# Nanobody substitutions against a zinc-responsive transcriptional regulator

The target, a zinc-responsive transcriptional regulator from Pirellulaceae (possibly one domain of it): MSVDERQAKPRFIDMLRVGEAADFLGVCKETLRNWDRSGKLVPKRNPVTGYRYYKQEDLERFFKKVVEERGDA

The starting nanobody: QVQLQESGGGLVQPGGSLRLSCAASGSSFGPYNMGWYRQTPGNQRELVATISSFGRTLYADSLKGRFTISRENAENTVYLQMNSLKPEDTAIYYCKYFRLEGFGSNEDYWGQGTQVTVSS

The site spans target L16, a helix-and-loop stretch from E20 to T31, and the C-terminal region from E60 to A73. Residues are numbered sequentially along each chain, not by an antibody scheme. All structures and outcomes here come from computation, and none from experiment. Each trial modifies the baseline, the best design so far.

1. E101D shortens an acidic side chain in CDR3. The starting design has no reliable pose, so E101 has no assignable contacts. The variant is predicted to bind better and becomes the baseline. D101 rests against target V27 and T31 and hydrogen-bonds to T31, suggesting that the shorter reach suits this spot.

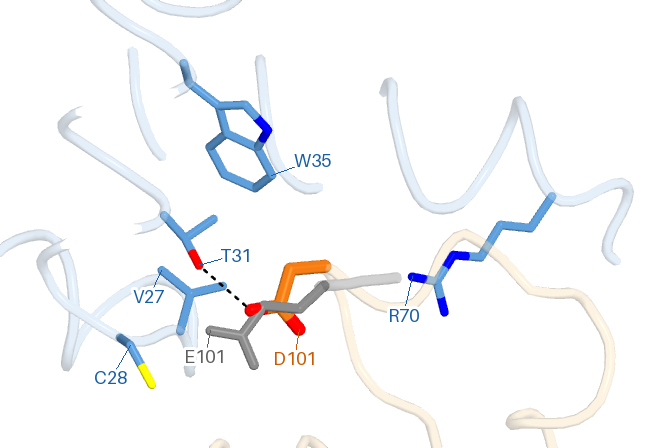
E101D near target V27, C28 and T31, with the old side chain gray, the new one orange and target residues blue. In every panel, a dashed line is a polar contact in that particular model; some don't hold up in repeat predictions, and the text doesn't count them.

2. P31A/F98W/R99S alters CDR1 and CDR3. P31 lies on target G26, V27 and C28, F98 touches target F63, and R99 makes a backbone hydrogen bond to target R70. Predicted binding is far worse, and the baseline stays. No dependable pose remains to show which substitution is responsible.

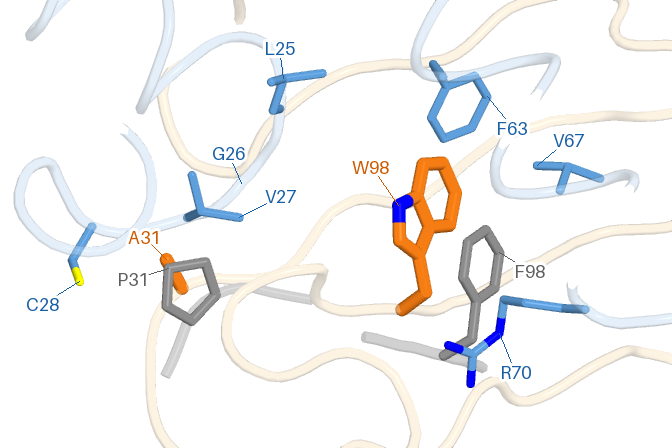
P31A and F98W, with target G26, V27, C28 and F63.

3. T50M/F54Q changes two CDR2 residues, which touch target F63 and D23, respectively. The variant is expected to be a weaker binder and is dropped. Both new residues keep those partners, but binder P31 loses target V27 and C28, and binder L58 loses target F24. New framework contacts around target V67 apparently do not compensate.

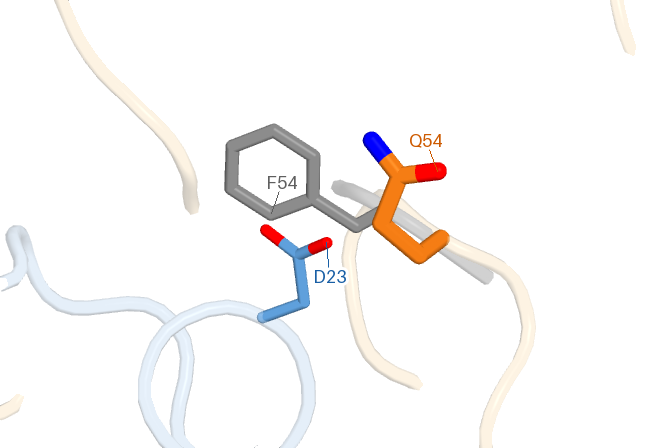
F54Q beside target D23.

4. T50W/F54H/F103M replaces the same two neighbors of target F63 and D23, plus a CDR3 residue with no steady contact. It is predicted to bind worse and is discarded. Tryptophan may crowd position 50, but the pose is too uncertain to tell.

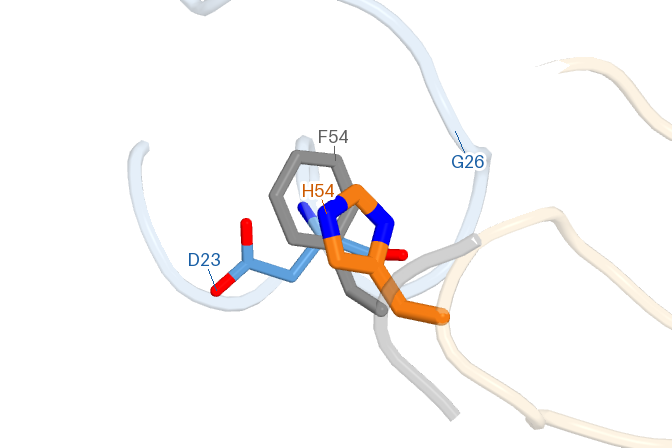
F54H near target D23 and G26.

5. F54Y/R56Y/F98W replaces residues touching target D23, F24 and F63, respectively. This design is expected to be a stronger binder, and all three substitutions carry forward. Y54 covers target L16, E20, D23 and F24, with a backbone hydrogen bond to D23. Y56 meets target F24, E60 and F63, while W98 reaches target F63, V67 and R70. Broader aromatic packing on a largely nonpolar surface probably helps, although no substitution can be credited alone.

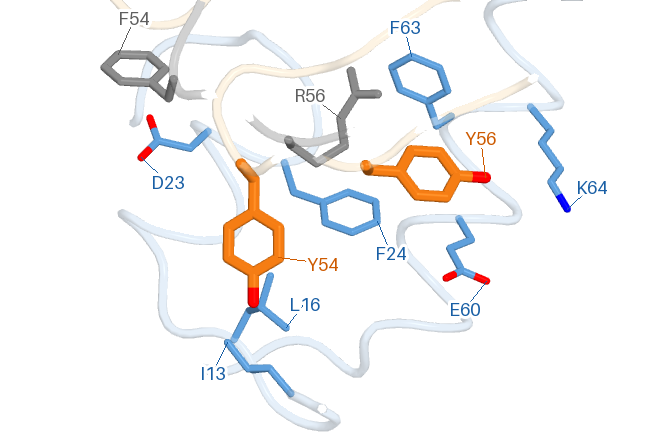
R56Y and F54Y, with target L16, D23, F24, E60 and F63.

6. Y54F/Y56R/D101E restores three starting residues, replacing the tyrosines around target F24 and the aspartate bonded to target T31 and the C28 backbone. The result is predicted to bind far worse, so the baseline holds. The pose becomes unreliable, suggesting that W98 cannot sustain the interface with these three reversed.

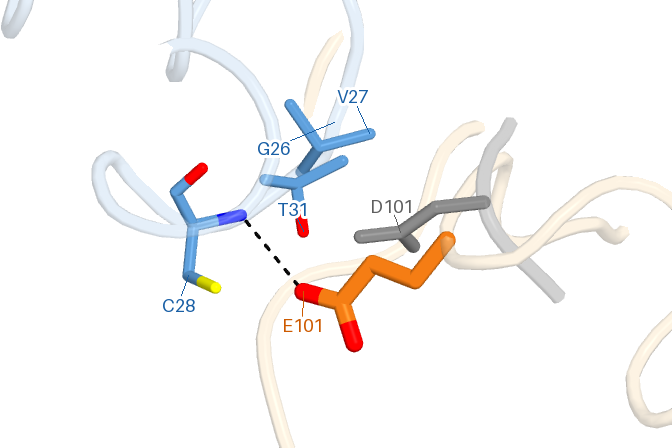
D101E beside target V27, C28 and T31.

7. Y32G removes a CDR1 ring that only grazes target G26. Predicted binding is about the same, and Y32 is retained. Glycine grazes the same residue, and a few contacts elsewhere lapse, including the backbone bond between binder Y54 and target D23. The ring seems to contribute little.

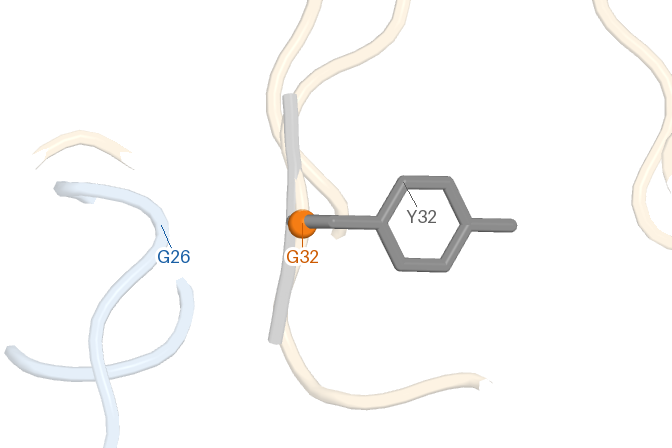
Y32G next to target G26.

8. S52N/S53H/Y56L reworks CDR2. S52 touches target F24 and bonds to its backbone, S53 brushes target D23, and Y56 contacts target F24, E60 and F63. The variant is expected to be a weaker binder and is set aside. N52 keeps the bond and L56 keeps its partners, but H53 finds no steady contact. Binder N33 loses its hydrogen bond to the target L25 backbone, so neighboring CDR1 may be disturbed.

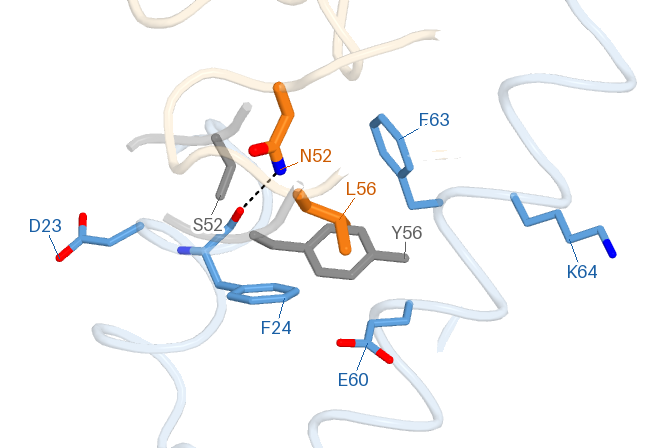
Y56L and S52N, with target F24, E60 and F63.

9. Y56F removes the hydroxyl from the ring lying on target F24, E60 and F63. Predicted binding is essentially unchanged, and the baseline keeps tyrosine. F56 touches the same three residues, so the hydroxyl appears dispensable.

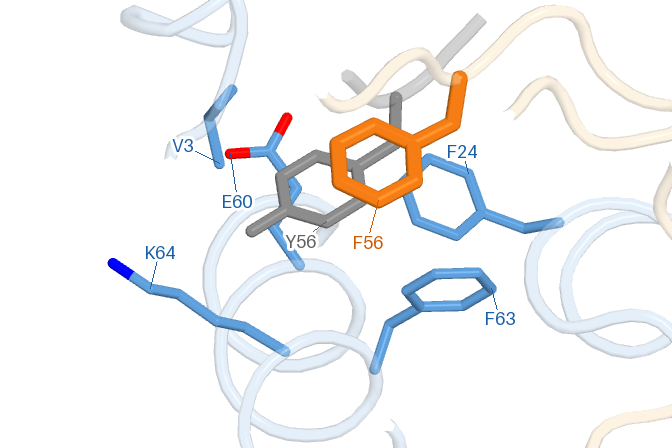
Y56F against target F24, E60 and F63.

10. Y54K/L100M/D101N replaces the ring spanning target L16, E20, D23 and F24, the aspartate bonded to target C28 and T31, and the leucine among target L25, V27, F62, F63 and V66. That leucine also shares a backbone hydrogen bond with target G26. The design is predicted to bind worse and is not kept. In a shifted pose, K54 retains only target D23 and F24, M100 loses the G26 bond, and N101 merely skims target W35. The lost CDR3 bonds plausibly contribute.

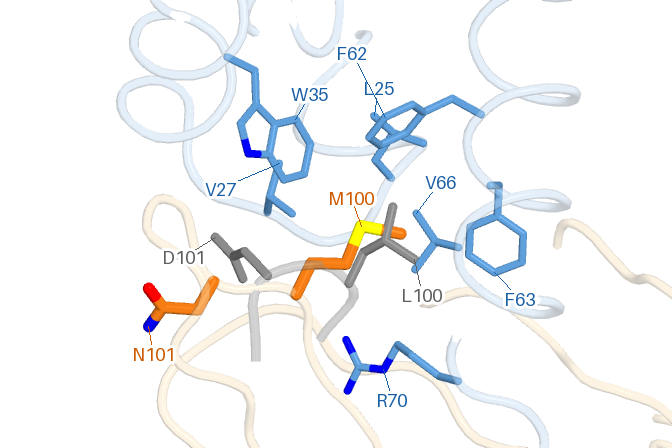
L100M and D101N, with target L25, V27, W35, F63 and V66.

11. G30S/S53P changes a CDR1 glycine without steady contacts and the serine brushing target D23. The pair is predicted to bind better and joins the baseline. S30 still has no steady partner, while P53 settles against target D23 and G26. Proline may add packing and stiffen CDR2, though its effect is not separated from that of S30.

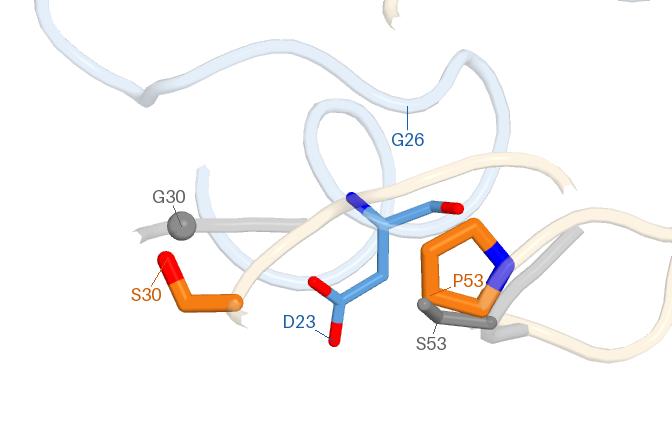
S53P and G30S, with target D23 and G26.

12. S52Y/Y54F/D101S replaces three residues that hydrogen-bond to the target: S52 to F24, Y54 to D23, and D101 to C28 and T31. The variant is expected to be a much weaker binder and is dropped. The pose moves and all these bonds vanish. Y52 and F54 both reach target F63, but the new nonpolar contacts seem a poor exchange.

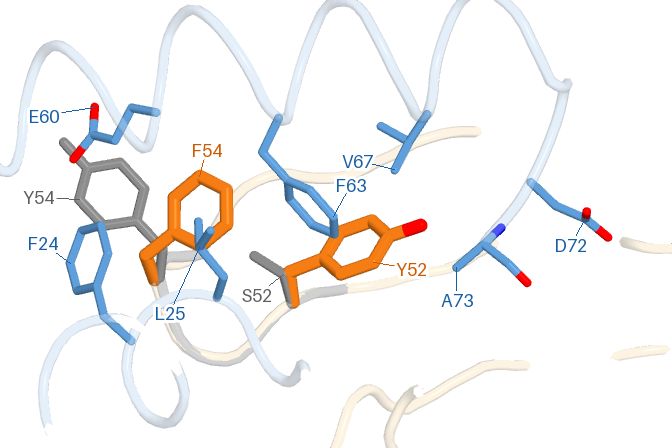
Y54F and S52Y near target F24, F63 and V67, with the old binder laid onto the new pose.

13. P31R replaces a proline that now only lightly touches target G26 and V27. Predicted binding is far worse, so proline stays. R31 makes only glancing contacts, while binder N33 and S52 lose their bonds to the backbone of target L25 and F24. Proline's small, rigid ring may help position the surrounding loops.

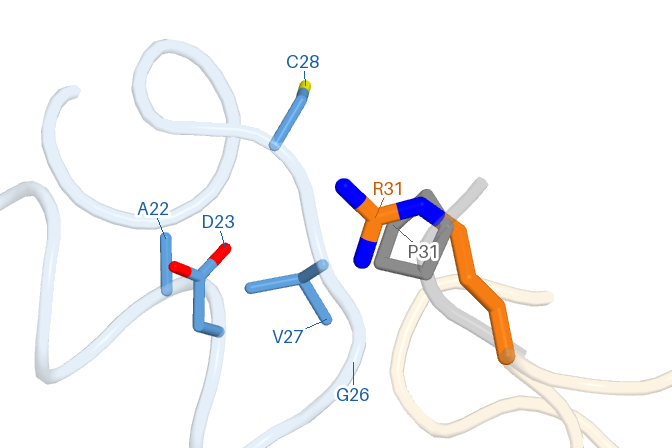
P31R near target D23, G26 and V27.

14. D101F puts an aromatic ring in place of the carboxylate that touches target V27 and bonds to C28 and T31. It is predicted to bind far worse and is discarded. F101 cannot form those side-chain bonds and only brushes T31, while binder L100 loses target L25, F62 and F63. Together with the first trial, this suggests that position 101 needs both polarity and a short reach.

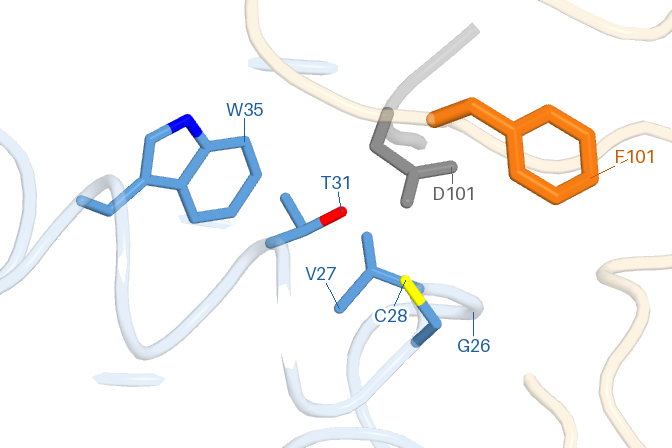
D101F beside target V27, C28 and T31.

15. Y56L/L100I changes the ring on target F24, E60 and F63 and the leucine seated between target L25 and V66. A much weaker binder is expected, and the baseline stands. The pose shifts, and although L56 keeps its partners, I100 loses target V27, F63 and the G26 backbone bond. Leucine's shape may fit best of those tried at 100, but Y56L confounds the comparison.

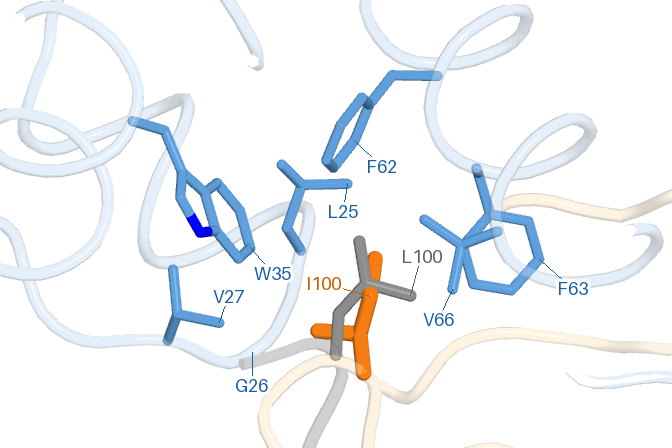
L100I among target L25, G26, V27, F63 and V66.

16. F29S/T50I/S52T replaces a CDR1 residue without steady contacts, a threonine grazing target F63, and the serine bonded to the target F24 backbone. The design is predicted to bind better and becomes the baseline. I50 presses against target F63 and V67, and T52 keeps the bond while adding contact with F63. These compact, branched side chains probably fill space without displacing CDR2. S29 has no steady contact, and its contribution is unknown.

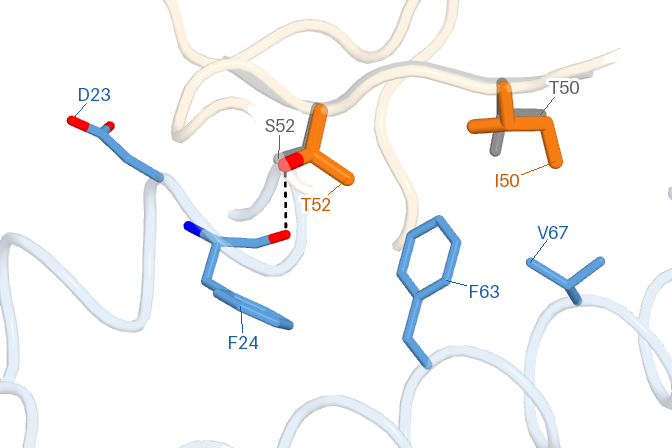
S52T and T50I, with target F24, F63 and V67.

17. Y56R/L58V/D101V replaces the ring on target F24, E60 and F63, the leucine on target F63 and K64, and the aspartate bonded to target C28 and T31. Predicted binding is far worse, and the substitutions are not adopted. No reliable pose emerges. Valine's inability to replace the aspartate's bonds is one plausible cause.

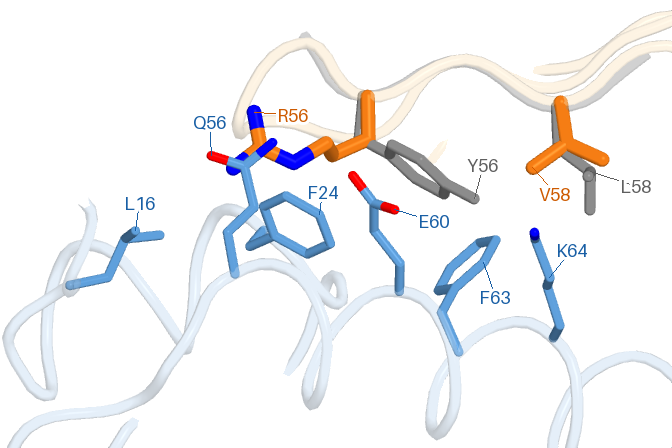
Y56R and L58V near target F24, E60, F63 and K64, with the variant laid onto the earlier design's pose.

The best design comes from trial 16 and carries F29S/G30S/T50I/S52T/S53P/F54Y/R56Y/F98W/E101D. It has a confidently modelled interface and is predicted to bind far better than the start.

Its sequence: QVQLQESGGGLVQPGGSLRLSCAASGSSSSPYNMGWYRQTPGNQRELVAIITPYGYTLYADSLKGRFTISRENAENTVYLQMNSLKPEDTAIYYCKYWRLDGFGSNEDYWGQGTQVTVSS

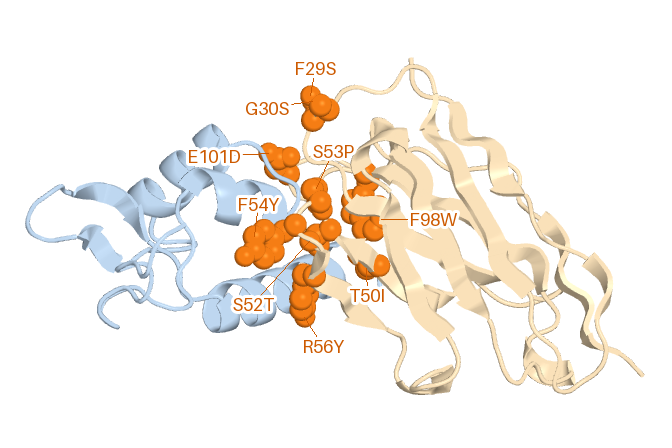
The final complex, with the target pale blue, the binder pale orange and side chains that differ from the start as orange spheres.

The predictions favor a binder that covers the target's nonpolar F24, L25, F63, V66 and V67 while hydrogen-bonding to its backbone from D23 to C28. In CDR3, this means leucine at 100 for packing and aspartate at 101 for bonds to target C28 and T31. In CDR2, the favored combination is isoleucine at 50, a small hydroxyl-bearing residue at 52, proline at 53, tyrosine at 54, and tyrosine or phenylalanine at 56. CDR1 supplies P31 and the bond from N33 to target L25. Binder K96 and D108 form modelled salt bridges with target D72 and R70, respectively, though each also lies near a like charge and neither was varied.

The clearest changes to avoid are arginine at 31 and phenylalanine or glutamate at 101. Bulky residues at 52 and replacements for L100 are also disfavored, with less certainty because they appear only alongside other substitutions.